# Reshaping a nanobody for a helical patch on a cyanobacterial protein

A phenylalanine juts from a helix of the target, amid leucines, isoleucines and a methionine, with polar and charged residues nearby. This patch belongs to a glycosyl transferase family 3 N-terminal domain-containing protein from Cyanobacteriota, and the binder is a nanobody (VHH). Every structure and binding outcome here comes from prediction, not from experiment.

Target sequence: MQAPIHLPGSQTPPLETPTDQLIREILAARRITRADQERFMAILLSKTSLGEKEQTQINLLFDALRNGRLRVVD

Starting nanobody: QVQLQESGGGLVQPGGSLRLSCAASGFSGSVLMMNWVRQAPGEGREWVSSIIVAVGYPYYADSVKGRFTIARDNVKNTLYLLMDSLKSDDTAVYYCARLFTTTDDPRPVRISWGQGTQVTVSS

Backbone model:
Amino acid sequence: MQAPIHLPGSQTPPLETPTDQLIREILAARRITRADQERFMAILLSKTSLGEKEQTQINLLFDALRNGRLRVVD
Amino acid sequence: QVQLQESGGGLVQPGGSLRLSCAASGFSGSVLMMNWVRQAPGEGREWVSSIIVAVGYPYYADSVKGRFTIARDNVKNTLYLLMDSLKSDDTAVYYCARLFTTTDDPRPVRISWGQGTQVTVSS
């Protein structure tokens, strides 16, 4: 099964955007750094609109902030 | 619909000061984040400053730290950017942007942009 061509499971591109990946990493770490916040703001504020997946992921991030499930760190 | 209106831009000499305002109307729901963003001619948008409501601590781009102050007035539903020690590099259209949810369903996060206010710093 080792070939230079794409295989299922190893070659399927992730369905996540860079925004979704960043949010998932923050939630998994249960902490958000100042650098994470700046990166998130830069990505988000370059957009004129938000996709449905992005809206959901951003809502999860802000719910975690409101509920104290994320520690804000420098 | 949420509408954002910036004001307070203008022509100022280097070293001068301006206060930008962003009044919000038509809002019902929870504000998550309030932002200032700028765009110089021929360039992309540059993040300037933000307040994340749940945190309450202001954030600034390195290029404006120590010179700009973001503030909010909850009674007037207005966001401010106090700009001191202005330089020619600060010349841009300044936009406010708001991330929020509506009263219908808090899950969909929305972003709204103002129309922009011109700041010109020249001698």

Numbering runs sequentially along each chain and follows no antibody scheme. At the start, the target's phenylalanine, F62, meets binder L32 and M33 from CDR1 and I52 from CDR2. The nanobody's framework covers target L45, while CDR3 reaches target L44, L50, I58 and N59. Each mutant is made from, and compared with, the baseline, meaning the best design so far.

## 1. L32V+L99V

Binder L32 rests on target F62, and binder L99, in CDR3, on target L44. With both shortened to valine, the mutant ranks lower and is dropped. No reliable pose emerges, so it is only a guess that valine falls short of these hydrophobic partners.

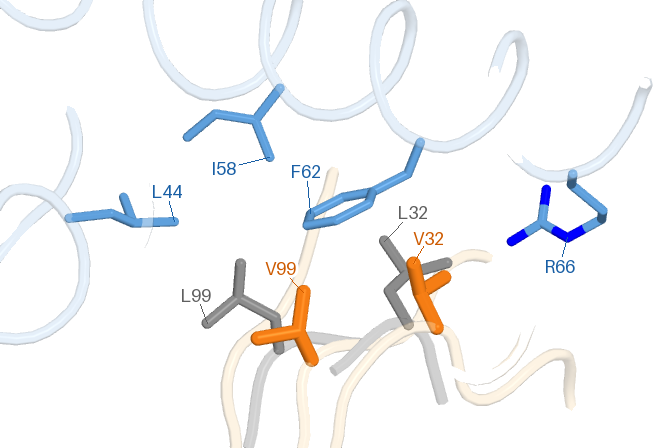
L32V+L99V near target L44 and F62, with old side chains in gray, new ones in orange and target residues in blue. Dashes in these pictures mark polar contacts in a single prediction; the text follows the consensus of the predictions, so the two can differ.

## 2. S50R+P58K+L99E

Charges replace binder S50, which touches target M41, binder P58, which has no regular partner, and binder L99, which lies against target L44. Predicted binding is far weaker, and the baseline stands. The complex cannot be modelled with confidence. Burying charge against hydrophobic residues is a plausible cost, though no single change can be blamed.

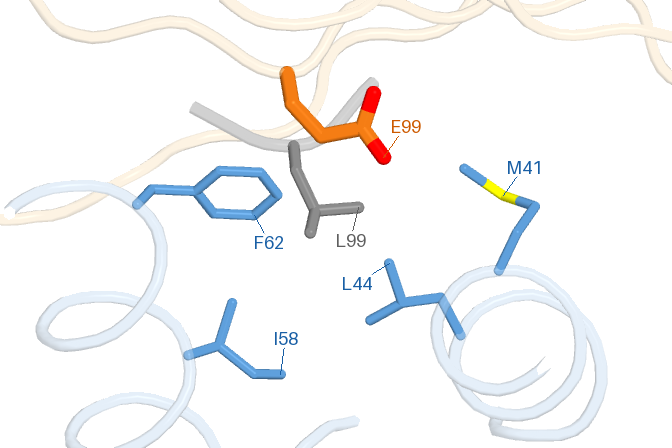
L99E beside target M41, L44, I58 and F62.

## 3. Y59Q

Binder Y59, in CDR2, hydrogen-bonds to target Q37 and leans on both it and M41. Glutamine here is predicted to improve binding, and it joins the baseline.

Binder Q59 touches only target Q37, but its neighbours resettle. Binder N35 moves from target L45 to M41, and binder Y57 and L99 gain target V72 and F40, respectively. The benefit may lie in this rearrangement, with the bulky ring out of the way.

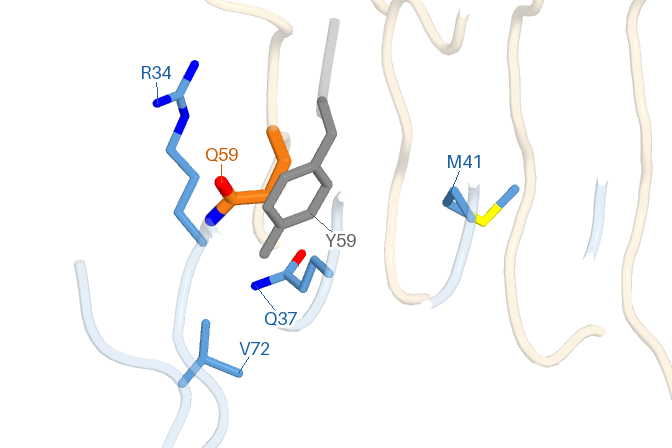
Y59Q with target R34, Q37, M41 and V72.

## 4. M33E

Binder M33 nestles among target F40, M41 and F62. Glutamate is predicted to be harmful, so methionine stays. Binder E33 keeps target F62 and finds a hydrogen bond to Q37, but leaves F40 and M41. That bond probably cannot repay the cost of stripping water from a carboxylate in such oily surroundings.

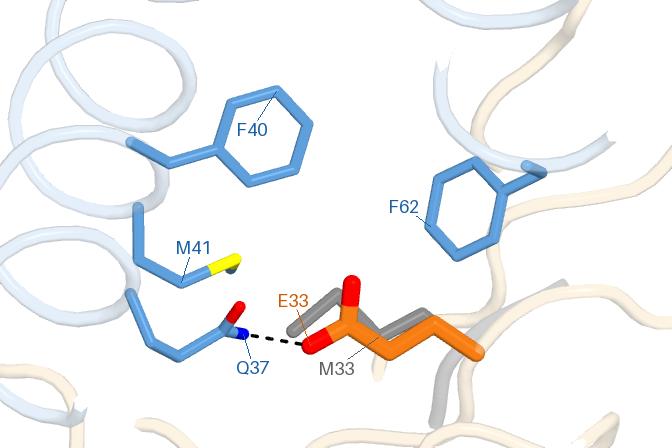
M33E among target Q37, F40, M41 and F62.

## 5. I52W+V55I

In the binder's CDR2, I52 contacts target Q37 and F62, and V55 contacts target V72. The mutant with both enlarged ranks higher and becomes the baseline.

Binder W52 now spans target I32, Q37, F40, F62 and L65, while binder I55 adds target Q37 and L65. The broad indole seems to fill space that isoleucine leaves empty, although the two changes are not tested separately.

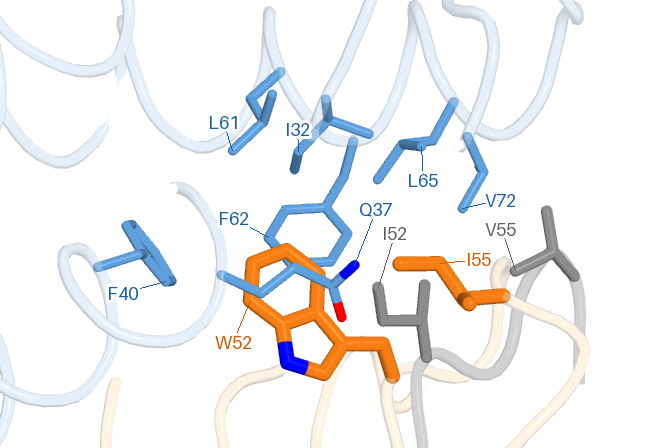
I52W+V55I against target I32, Q37, F40, F62, L65 and V72.

## 6. A54V

Binder A54, also in CDR2, sits against target L65. Valine is predicted to be harmless but no help, and alanine is kept. The larger side chain also reaches target R66, a contact perhaps too exposed to add much.

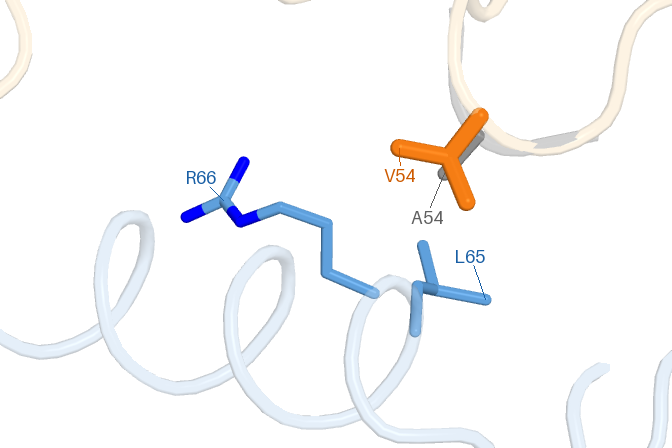
A54V next to target L65 and R66.

## 7. L32Y+Y57K+P108I

Binder L32 touches target F62. Binder Y57, in CDR2, only grazes target R34, Q37, V72 and D74, and binder P108, in CDR3, brushes target Q55. Predicted binding is stronger, and all three changes carry forward.

Binder Y32 keeps target F62, extends to I58 and hydrogen-bonds to N59. Binder K57 forms a salt bridge with target D74, while I108 remains as peripheral as the proline. Either new polar pairing, or the wider packing, could explain the gain.

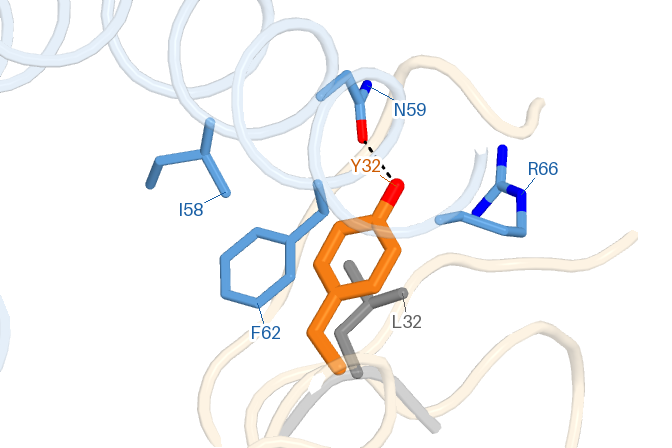
L32Y with target I58, N59, F62 and R66.

## 8. I55V+Q59Y

Two binder positions return to their starting residues: I55, which contacts target L65 and V72, and Q59, which contacts target Q37. This mutant ranks far lower and is discarded.

Binder Y59 hydrogen-bonds to target Q37 and also meets R34 and M41, but the whole pose shifts. Binder V55 and A54 lose target L65, and binder Y32 loses target I58 and its hydrogen bond to N59. As mutant 3 suggests, a tyrosine at 59 may make its contacts at the expense of the rest of the interface.

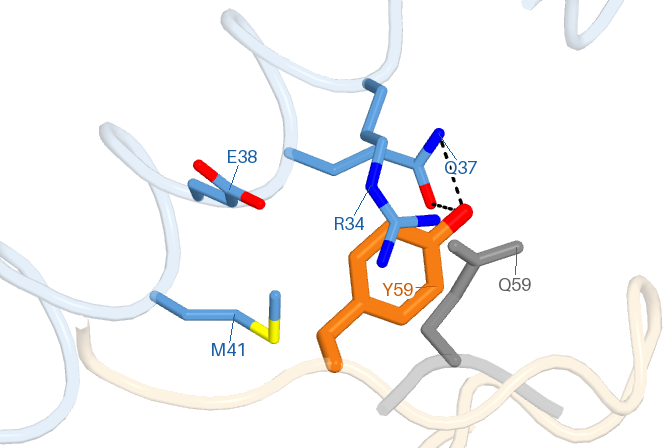
Q59Y beside target R34, Q37, E38 and M41.

## 9. Y32M+I108V+V109T

Binder Y32 engages target I58, N59 and F62. In the binder's CDR3, I108 skims target Q55, and V109 lies against target L50, Q55 and I58. Predicted binding is about unchanged, so the baseline remains.

Binder M32 retains only target F62, and binder V108 settles on target Q55. Binder T109 contacts target I58 and F62 and hydrogen-bonds to N59, so it may be taking over the tyrosine's job.

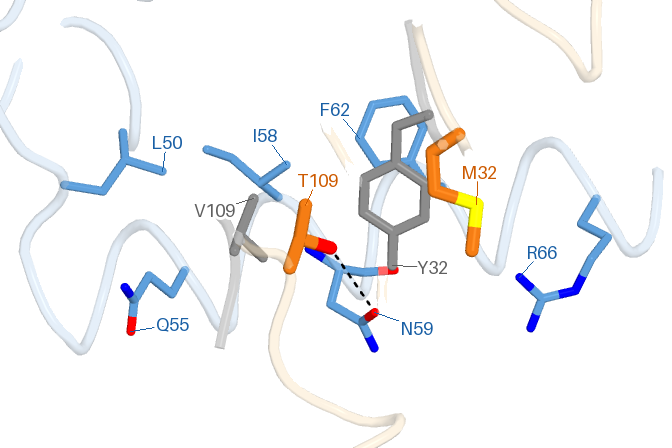
Y32M+V109T near target Q55, I58, N59 and F62.

## 10. Y32T+A54L

Threonine replaces binder Y32, with its reach across target I58, N59 and F62, and leucine replaces binder A54 beside target L65. The pair is predicted to impair binding and is not kept.

Binder T32 touches only target F62, while binder L54 adds target R66. Since valine at 54 makes similar contacts harmlessly, the missing tyrosine is the likelier cause.

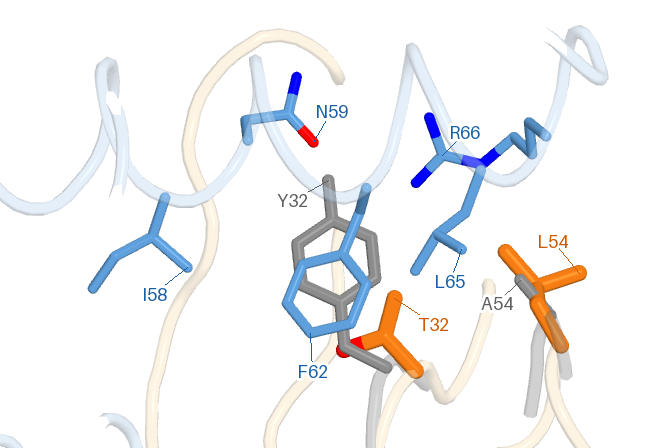
Y32T+A54L with target I58, N59, F62, L65 and R66.

## 11. W52T+A54W+T101H

Binder W52 lies among target I32, Q37, F40, F62 and L65. Binder A54 touches target L65, and binder T101, in CDR3, just reaches target N59. The mutant ranks lower, leaving the baseline in place.

Binder W54 picks up target Q37, F62, L65 and V72, but binder T52 makes only glancing contact and H101 has no stable partner. The pose shifts, and binder M33 loses target F40. A tryptophan two positions along apparently cannot stand in for the one at 52.

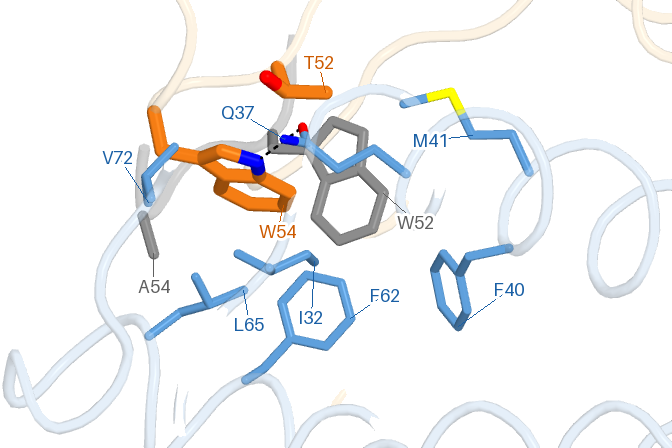
W52T+A54W among target I32, Q37, F40, F62, L65 and V72.

## 12. T101R+I111L

Both CDR3 residues sit at the fringe, binder T101 near target N59 and binder I111 near target L44, K47 and L50. Together the changes are predicted to be helpful, and they enter the baseline.

Binder R101 lies along target N59 and forms a salt bridge with D63, despite the positive charge of target R66 close by. Binder L111 makes no lasting contact, so the arginine is the more likely contributor.

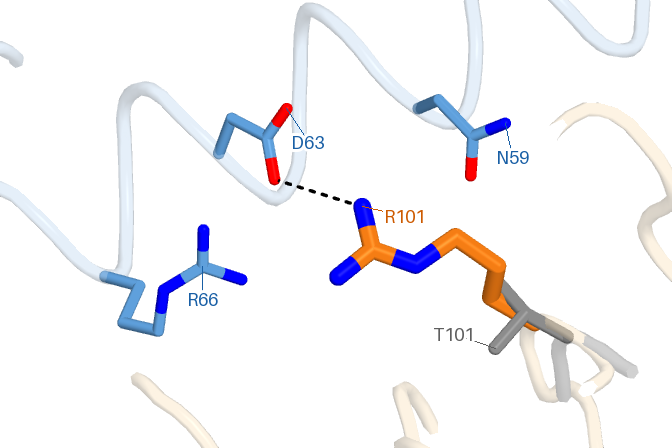
T101R beside target N59, D63 and R66.

## 13. Y32V+Q59T

Binder Y32 still covers target I58, N59 and F62, and in this baseline binder Q59 hydrogen-bonds to target R34. With small branched residues at both positions, predicted binding is much weaker, and neither is adopted.

Binder V32 keeps only target F62, and binder T59 bonds to target Q37 instead of R34. Binder M33 and W52 also lose target F62, which suggests that the disturbance spreads into the hydrophobic centre.

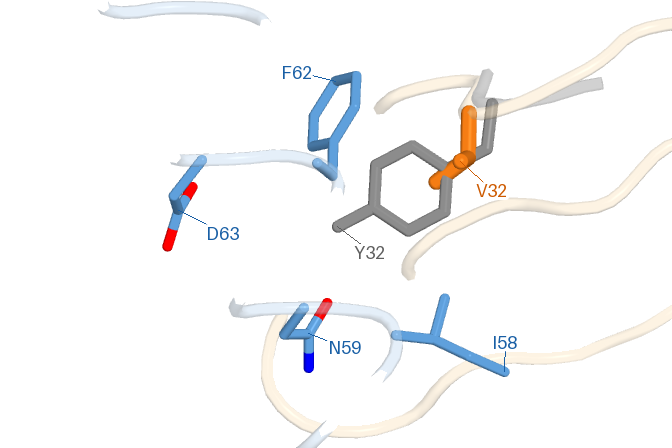
Y32V with target I58, N59, F62 and D63.

## 14. R107K+V109M

Binder R107, in CDR3, lightly brushes target Q55 and N59. Binder V109 contacts target L50, Q55 and I58, and its backbone hydrogen-bonds to that glutamine. The mutant ranks lower and is set aside.

The backbone of binder K107 bonds to target N59, and binder M109 stretches to target N59 and F62, leaving Q55. Binder Y32 loses target I58 and its hydrogen bond to N59, so the methionine may be crowding it.

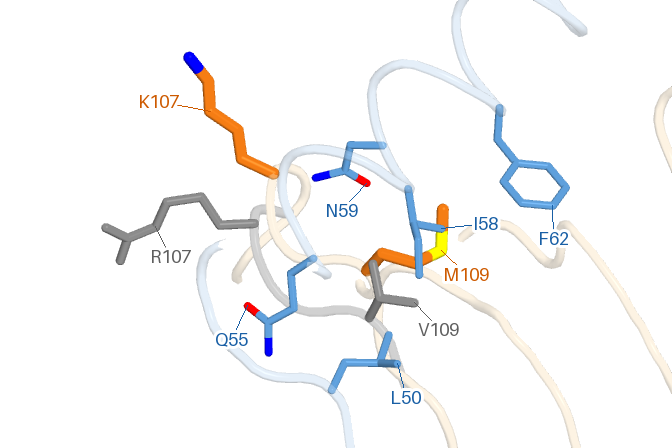
R107K+V109M near target L50, Q55, I58, N59 and F62.

## 15. Y32L+Q59Y+R107P

These changes replace binder Y32 at target I58, N59 and F62, binder Q59 at target R34, and binder R107, loosely beside target Q55 and N59. They are predicted to impair binding, and the baseline holds.

Binder Y59 meets target Q37 and E38, and the backbone of binder P107 bonds to target N59, but binder L32 reaches only target F62. Undoing parts of two earlier gains, at 32 and 59, probably accounts for the drop.

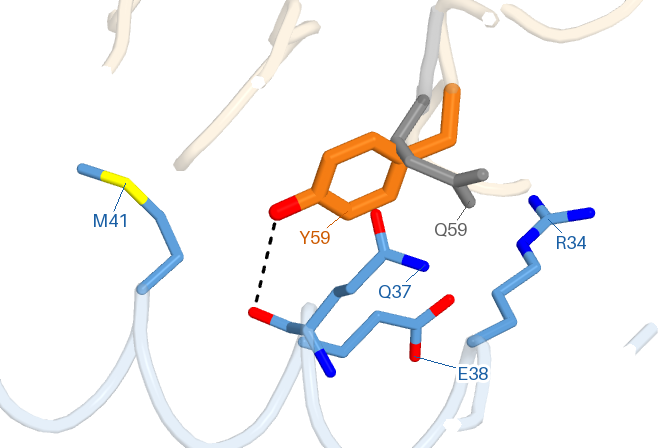
Q59Y among target R34, Q37, E38 and M41.

## 16. S50L+Q59G

Binder S50 now scarcely reaches target M41, while binder Q59 bonds to target R34. The mutant ranks about level with the baseline, which is retained.

Binder L50 rests on target M41, binder G59 only grazes target Q37, and the salt bridge from binder K57 to target D74 disappears. Gains and losses may cancel, or glutamine itself may matter less than the absence of a ring at 59.

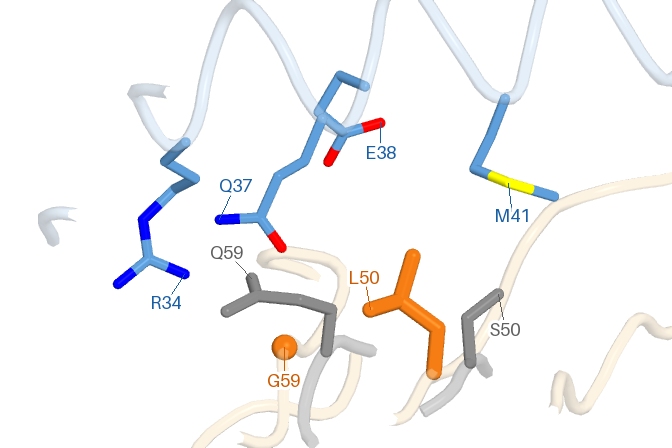
S50L+Q59G with target R34, Q37, E38 and M41.

## 17. R101I+R107A

Binder R101 pairs with target D63 and lies on N59, whereas binder R107 only skirts target Q55 and N59. Without these arginines the mutant ranks far lower, so both stay.

Binder I101 hardly meets target N59, and binder A107 has no consistent contact. The lost salt bridge is the simplest explanation, though a role for R107 cannot be excluded.

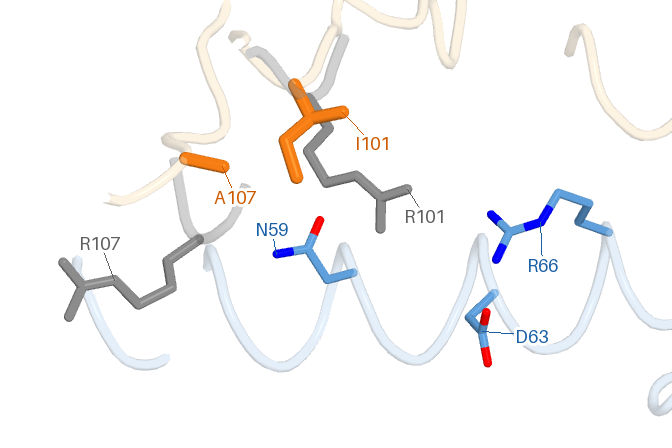
R101I+R107A beside target N59, D63 and R66.

## The resulting design

The best design is mutant 12, which ranks far higher than the start and has a confidently predicted interface. It carries L32Y+I52W+V55I+Y57K+Y59Q+T101R+P108I+I111L.

Final nanobody: QVQLQESGGGLVQPGGSLRLSCAASGFSGSVYMMNWVRQAPGEGREWVSSIWVAIGKPQYADSVKGRFTIARDNVKNTLYLLMDSLKSDDTAVYYCARLFRTTDDPRIVRLSWGQGTQVTVSS

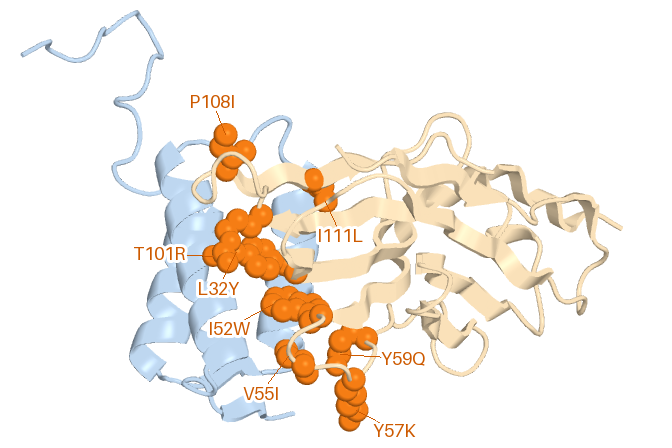
The whole final complex, with the target in pale blue, the binder in pale orange and side chains that differ from the start as orange spheres.

## What this target wants

The predictions favor a well-filled hydrophobic centre around target F40, M41, F62 and L65. The binder supplies it with methionine at 33, tryptophan at 52, isoleucine at 55 and leucine at 99, while its framework covers target L45. Tyrosine at binder 32 combines packing with a hydrogen bond to target N59, and a compact valine or threonine at binder 109 suits the space beside it.

At the rim, the favored designs pair positive side chains with the target's acids: binder K57 with target D74, and binder R101 with target D63. Binder position 59 does better with glutamine than tyrosine, and position 54 accepts alanine or valine. Many of these preferences rest on changes made in groups, so individual credit is tentative.

The predictions argue against putting charge in the hydrophobic centre, shrinking the aromatics at binder 32 and 52 without compensation, and adding bulk that displaces neighbours, as tyrosine at 59 and methionine at 109 appear to do.